Scientist: The target is the Asp23/Gls24 family envelope stress response protein from Staphylococcus: MVKISEQAQTNLGEIEISTEVIARTVSIATSQIEGLHGHFKELKNADFDAITPRQLNKGLRISIDNNSVYIDIYCAFEYGVNIAETAKNIQQTVYNSLKSLTSIEPEQINIHISHIATKQVNNNK

The starting antibody Fv is: VH: EVQLVQSGAEVKKPGSSVKVSCKASGGTLSDFDISWVRQAPGQGLEWMGGIVTSFDRKNYAQKFQGRVTITADESTSTAYMELSSLRSEDTAVYYCARQDDDNGTFDIWGQGTLVTVSS VL: NFMLTQPHSVSESPGKTVTISCTRSSGSIEDNDLYWYQQRPGSAPTTVIYRYDKRPSGVPDRFSGSIDSSSNSASLTISGLKTEDEADYYCQSEDYYTQLEVFGGGTKLTVL

In silico complex, binder last:
């Protein structure tokens, strides 16, 4: 749980955001980035209401320490994308989505690029 | 009909390292998550760590952090677990297991690898 | 980090019903899925319950799972006990956000 009562400027009590809401927001935002391969590319067309918690968190690690949020995103990129620019785009989109939807300003958004998809080669038919 | 085939039994001295292999057949390693689970004689199952091969994401149980290294080689469809600074209490059967993407269960297990640590 | 606590052993007669408990030490049991495994001597474990209460194909319907959120525990229930049910049983759960997995200590079921 993350408390956002100061960020939301309320004096009526506590507002707490669950890790599930953070994970869902991050996954949706990441899946919208062009040039991703694998899990997040598949999530782009997924029904997020039907996704299990395990599947939702497969490409994420979310850590909360002293109410600070740390996000690790594990992804693969399509062949030929600009790696640095795509990674920065993920960071900015995730940051903006969390801040806009939940008022959370994550302390870190770390992008872990596991591989670049090989260039697709058609069967020799 | 994926199968996980592990390397053979090993006898090790205290202070050394062991590296156990786990080869997937009937599928590719990039299609699933691999965990390593050990079982000391007469004891229960103990999760050591795992790798999500599609992301090269590694997670280790706190007990083994700093002593265990889990890797995968997609070209040979083989995962590895290396445990360093071996002690007599590390004597166990070491299993690799696949975690199913949909239901989350460990549904395919290797045959196990006995590692004996003795002077 | 959390622990899953099981009784060390349970026993019951053929045809009867047994329940094996699994208590989670921290974090809500309903926030992370829970699984049950059967292990016979010399064999790798096999799944009998996944995601609290679901049976894989081929597992008899006399195996059932449940949770009790007030005690932060899960239960494996085996009705109509058969001698082939004699095995070790483990619960297992995970923390989806940190990707850590934990097994319970195991319960030896004896069918007298």

Colleague: All structures and mutation effects here are computed predictions, not measurements.

Scientist: With H: and L: marking the antibody's sequentially numbered chains, and target residues unprefixed, do H:D33P, H:F55Y and H:D102N make the binder less sticky?

Colleague: Yes, it is predicted to be less sticky. Originally, H:D33 forms a salt bridge with R54, H:F55 rests against H39, K58, G59, Y74 and C75, and H:D102 grazes Q55. Proline cannot keep that bridge, which may matter, but the variant's placement is too uncertain to reveal new contacts.

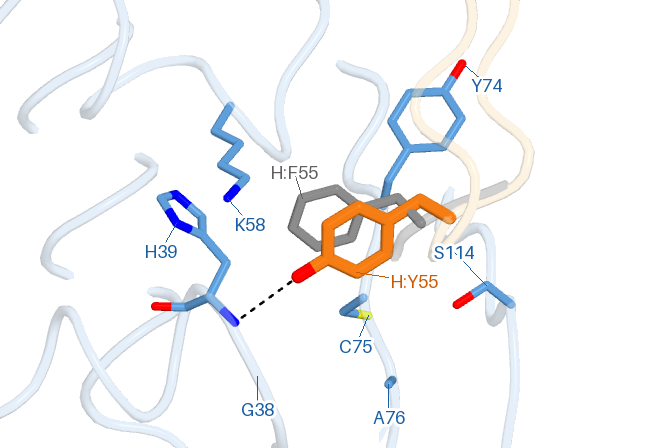
H:F55Y near H39, K58 and Y74, with the old side chain gray, the new one orange and target residues blue. Only one of the repeated predictions is pictured each time, with dashes for its possible hydrogen bonds; the text follows the consensus of the predictions, so the two can differ.

Scientist: Classify H:F55H, H:D100W and H:D101M together as affinity-enhancing, affinity-reducing or neutral.

Colleague: Strongly affinity-reducing, by prediction. H:D100 only brushes R54, but H:D101 forms salt bridges with R54 and K58. Removing acids beside these basic residues, while making H:55 more polar, plausibly hurts, though there is no reliable pose to confirm it.

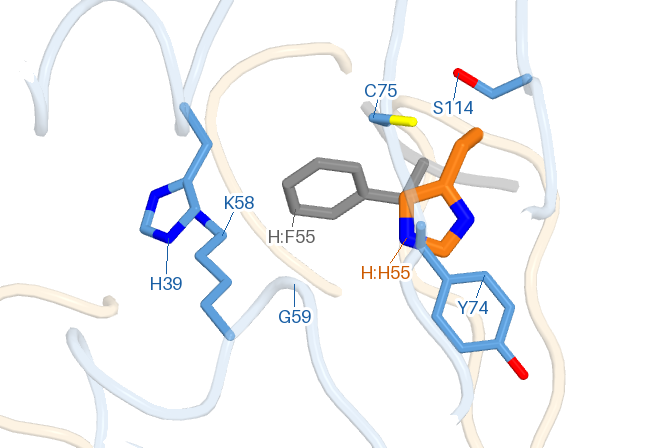
H:F55H overlaid on the earlier design's pose, near H39, K58 and Y74.

Scientist: Is complex formation favoured or disfavoured by H:R57M with L:D33E?

Colleague: Favoured in the prediction, so both carry forward. H:R57 hydrogen-bonds to the K58 and L60 backbones but sits near the similarly positive R61. Methionine packs against G59, R61 and Y74, probably relieving repulsion. Elsewhere, L:E94 gains a salt bridge to R54 and L:Q99 a bond to the L60 backbone, while H:S54 loses its bond to S114. Neither L:33 residue makes steady contact, so methionine is the likelier contributor.

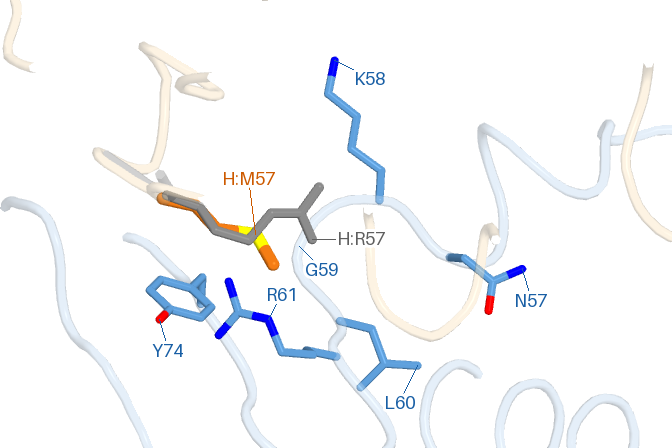
H:R57M beside G59, R61 and Y74.

Scientist: Would H:F55Y, H:Q99S and H:G104E bind less well than the best design so far?

Colleague: No, it is expected to bind about as well, and isn't kept. Tyrosine preserves the ring's packing and adds a hydrogen bond to the H39 backbone. However, the shorter H:S99 loses glutamine's bond to R54, and H:E104 finds no steady partner. Gain and loss may cancel.

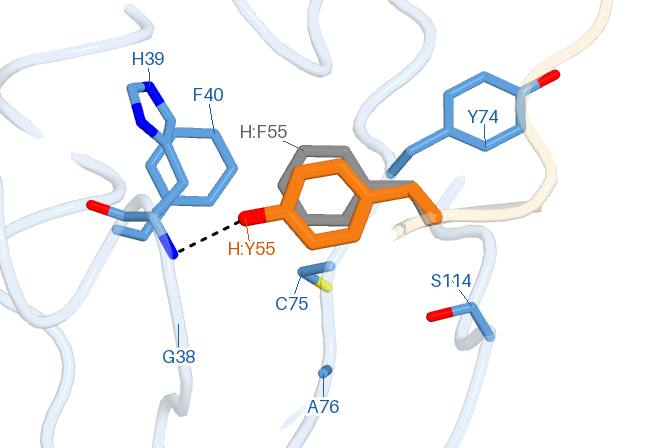
H:F55Y among H39, F40, Y74 and C75.

Scientist: Say whether H:M57R, L:D31A and L:E33D raise binding.

Colleague: They don't; predicted binding falls. Arginine bonds to the L60 backbone but gives up methionine's packing against G59 and R61. Removing L:D31 from beside the negative E20 and regaining the bond from H:S54 to S114 apparently cannot compensate. L:33 still makes no steady contact, again suggesting that H:M57 matters.

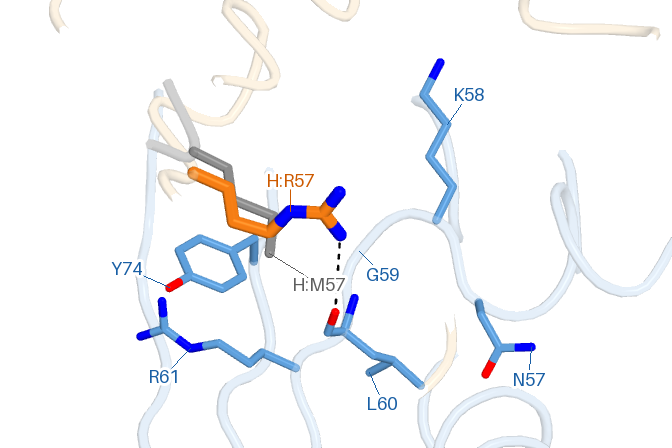
H:M57R beside L60, R61 and Y74.

Scientist: Is H:G104A with L:R51Y worth synthesizing for tighter binding?

Colleague: No, it is predicted to bind worse. Alanine packs against R54, which glycine only grazes, while L:Y51 loses arginine's faint contact with T52. These contacts don't explain the decline.

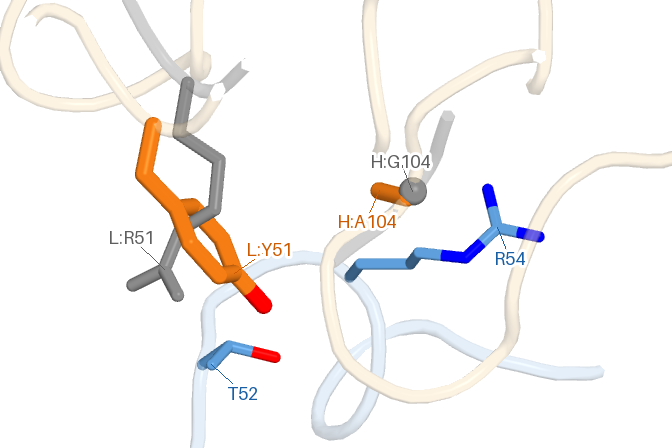
H:G104A and L:R51Y with T52 and R54.

Scientist: With H:F55L and L:Q99G, does the binder become less sticky?

Colleague: No, it is modelled as about equally sticky, and neither is kept. Leucine retains packing against Y74 and C75, and its backbone bonds to S114. Glycine loses glutamine's bonds to the N57 and L60 backbones. An aromatic ring at H:55 seems dispensable, although the mutations could offset each other.

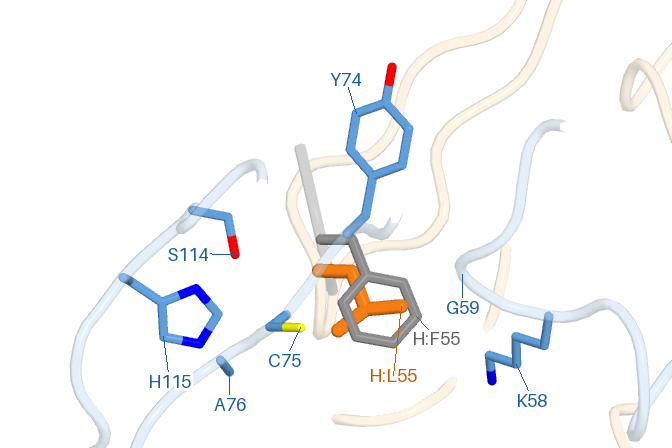
H:F55L near Y74, C75 and S114.

Scientist: How would you classify the effect of H:S54E with H:F55L on affinity?

Colleague: Strongly affinity-enhancing in the prediction, giving the best design so far. Serine only skims K58, S114 and H115, whereas the longer, negative glutamate forms a salt bridge with K58 and a hydrogen bond to the H39 backbone. Leucine packs against K58, Y74 and C75, and H:V52 also settles against K58. Since leucine brings no net gain in the previous trial, glutamate probably contributes more, though it isn't tested alone.

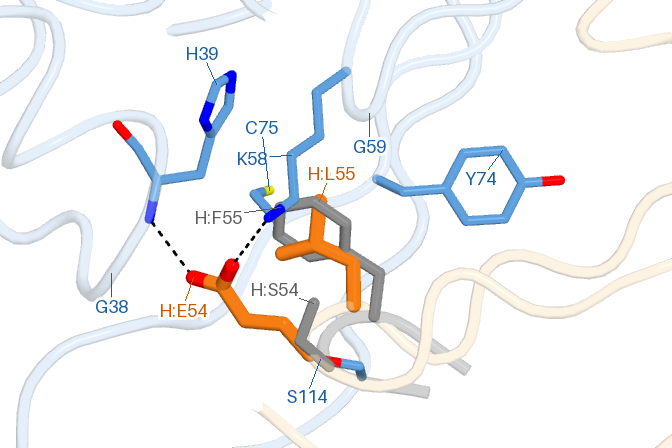
H:S54E and H:F55L around H39, K58, Y74 and C75.

Scientist: Do H:E54N and L:E94Y favour or disfavour complex formation?

Colleague: They are predicted to disfavour it. Both remove salt bridges, from H:E54 to K58 and from L:E94 to R54. Asparagine instead makes backbone hydrogen bonds with S114 and H115, while tyrosine lies against P53 and R54 and bonds to N57. H:D33 switches from R54 to K58 and L:E33 picks up R54, but these substitute pairings seem insufficient.

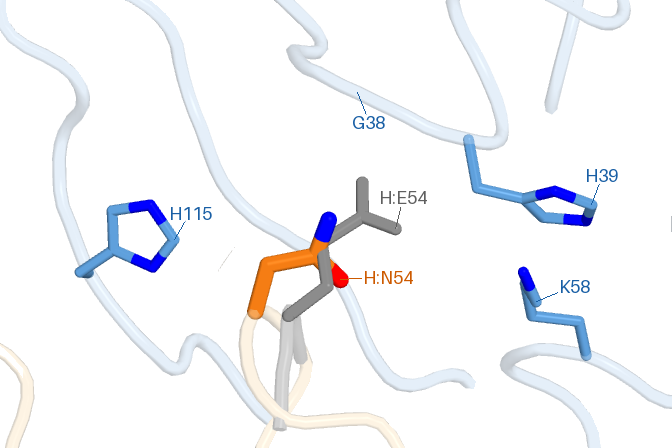
H:E54N near H39, K58 and H115.

Scientist: Would H:L55Y with L:T98M bind less well than the best design so far?

Colleague: No, computed binding is about the same, so neither is adopted. Tyrosine bonds to the H37, H39 and F40 backbones and packs more widely, though no longer against K58. Methionine reaches S63, where threonine only brushes R61 and I62. The richer contacts don't explain the flat result.

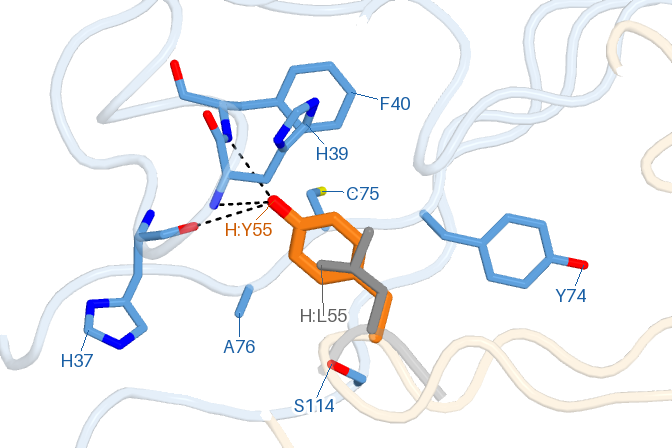
H:L55Y among H37, H39, F40 and Y74.

Scientist: Tell me whether H:D33Y, H:M57Y and H:D102T raise binding.

Colleague: They don't; they lower predicted binding. H:Y33 loses aspartate's bridge to R54, and H:T102 gains only a glancing contact with T52. H:Y57 bonds to the N57 and L60 backbones but lacks methionine's packing against R61. H:E54 also loses its links to H39 and K58, suggesting that the added bulk disturbs useful neighbouring contacts.

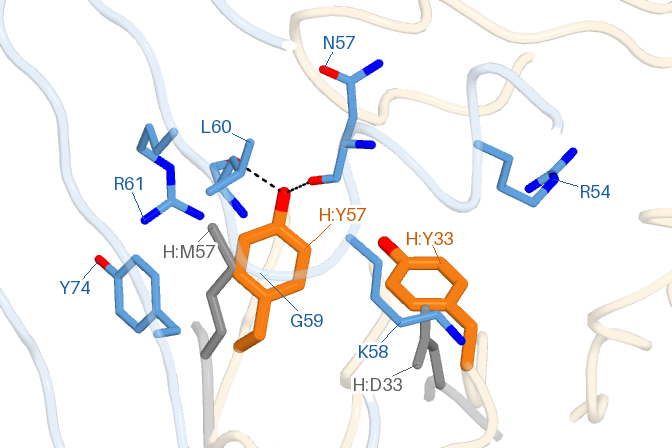
H:M57Y and H:D33Y with R54, N57, L60 and R61.

Scientist: If I want tighter binding, is a variant with H:E54T, H:D101N and H:G104Y worth making?

Colleague: No, it is expected to bind far worse. H:E54 and H:D101 both form salt bridges with K58, and their neutral replacements hardly reach the target. H:Y104 packs against R54 and bonds to Q55, and H:D33 picks up K58, but losing those acids probably outweighs this.

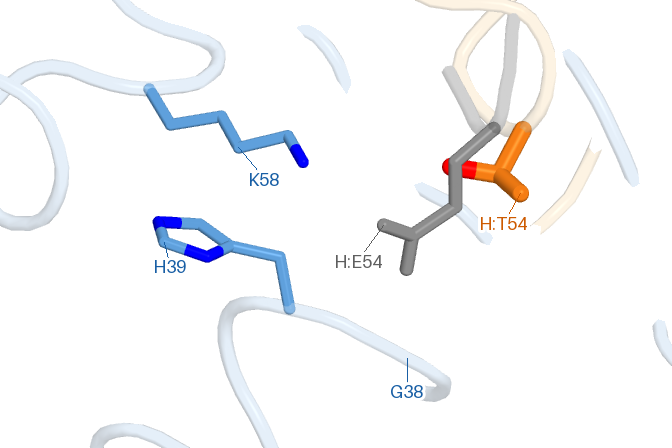
H:E54T near G38, H39 and K58.

Scientist: Do H:D101Y, H:D102E and L:Y96I leave the binder less sticky?

Colleague: No, it is predicted to be stickier, and all three carry forward. H:Y101 trades aspartate's K58 bridge for packing along R54, Q55 and K58, plus a bond to the R54 backbone. Arginine and lysine have long hydrocarbon stems that can suit a ring. H:E102 newly grazes T52 and Q55, and L:I96 keeps tyrosine's packing against P53, R54 and N57. H:D33 loses its R54 bridge, so packing may be replacing charge pairing here, though no mutation is isolated.

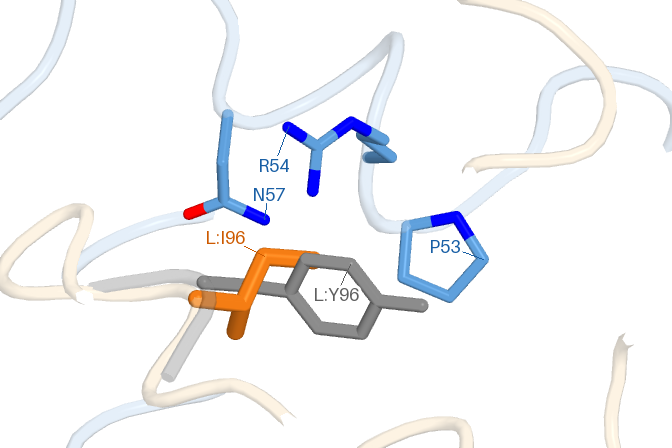
L:Y96I against P53, R54 and N57.

Scientist: Is H:E54R with L:Y97F affinity-enhancing, affinity-reducing or neutral?

Colleague: Sharply affinity-reducing, as modelled. Phenylalanine keeps tyrosine's packing against T19, E20, A23 and N57 and its backbone bond with I62. Arginine pairs with E42 but abandons glutamate's contacts with H39 and K58. Although H:D33 picks up K58, H:Y101 loses its packing against R54, and L:E101 its salt bridge there. Charge reversal beside K58 is the likelier cause.

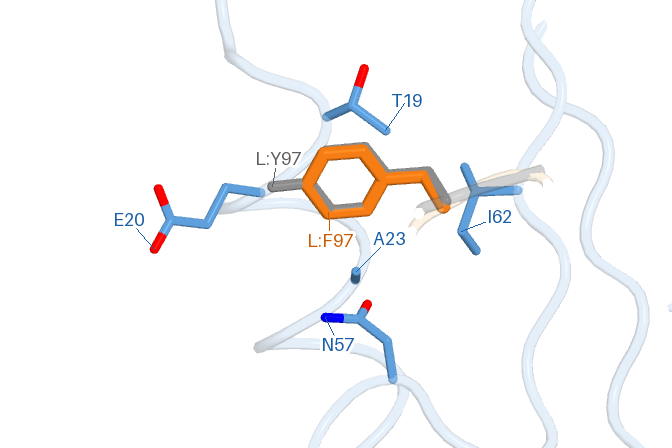
L:Y97F beside T19, E20, A23, N57 and I62.

Scientist: Which design is best overall?

Colleague: The one carrying H:S54E, H:F55L, H:R57M, H:D101Y, H:D102E, L:D33E and L:Y96I. Its interface is confidently modelled, and it is predicted to bind far better than the start: VH: EVQLVQSGAEVKKPGSSVKVSCKASGGTLSDFDISWVRQAPGQGLEWMGGIVTELDMKNYAQKFQGRVTITADESTSTAYMELSSLRSEDTAVYYCARQDYENGTFDIWGQGTLVTVSS VL: NFMLTQPHSVSESPGKTVTISCTRSSGSIEDNELYWYQQRPGSAPTTVIYRYDKRPSGVPDRFSGSIDSSSNSASLTISGLKTEDEADYYCQSEDIYTQLEVFGGGTKLTVL

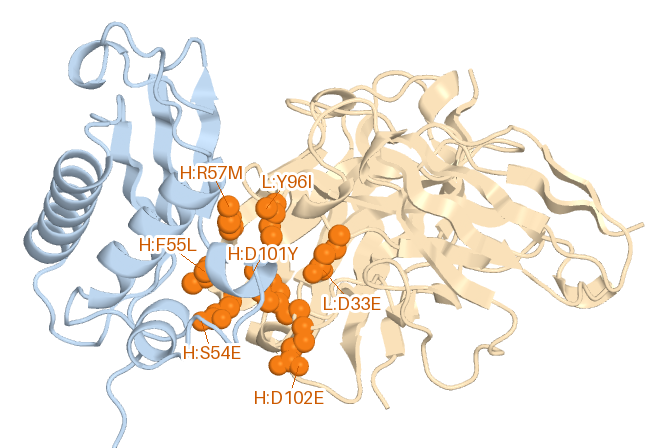
The final complex, with the target pale blue, the binder pale orange and side chains that differ from the start as orange spheres.

Scientist: What does this target want from a binder?

Colleague: The predictions favour acids and packing around K58 and R54. In CDR-H2, that means glutamate at H:54 for K58 and the H39 backbone, leucine or a phenylalanine-like ring at H:55 against Y74 and C75, and neutral, flexible methionine at H:57 beside R61, which H:K58 and H:N59 hold by hydrogen bonds. Around R54, they favour acidic L:E94 and L:E101, with packing from H:Y101 and L:I96. L:Y97 supplies a ring against T19, E20 and A23 and a backbone bond to I62.

They disfavour variants that remove or reverse the charge at H:54, put arginine or tyrosine at H:57, or replace H:D33, and none that enlarges H:G104 improves. Extra hydrogen bonds alone don't ensure a gain. Because every trial combines mutations, these preferences for single positions remain inferences.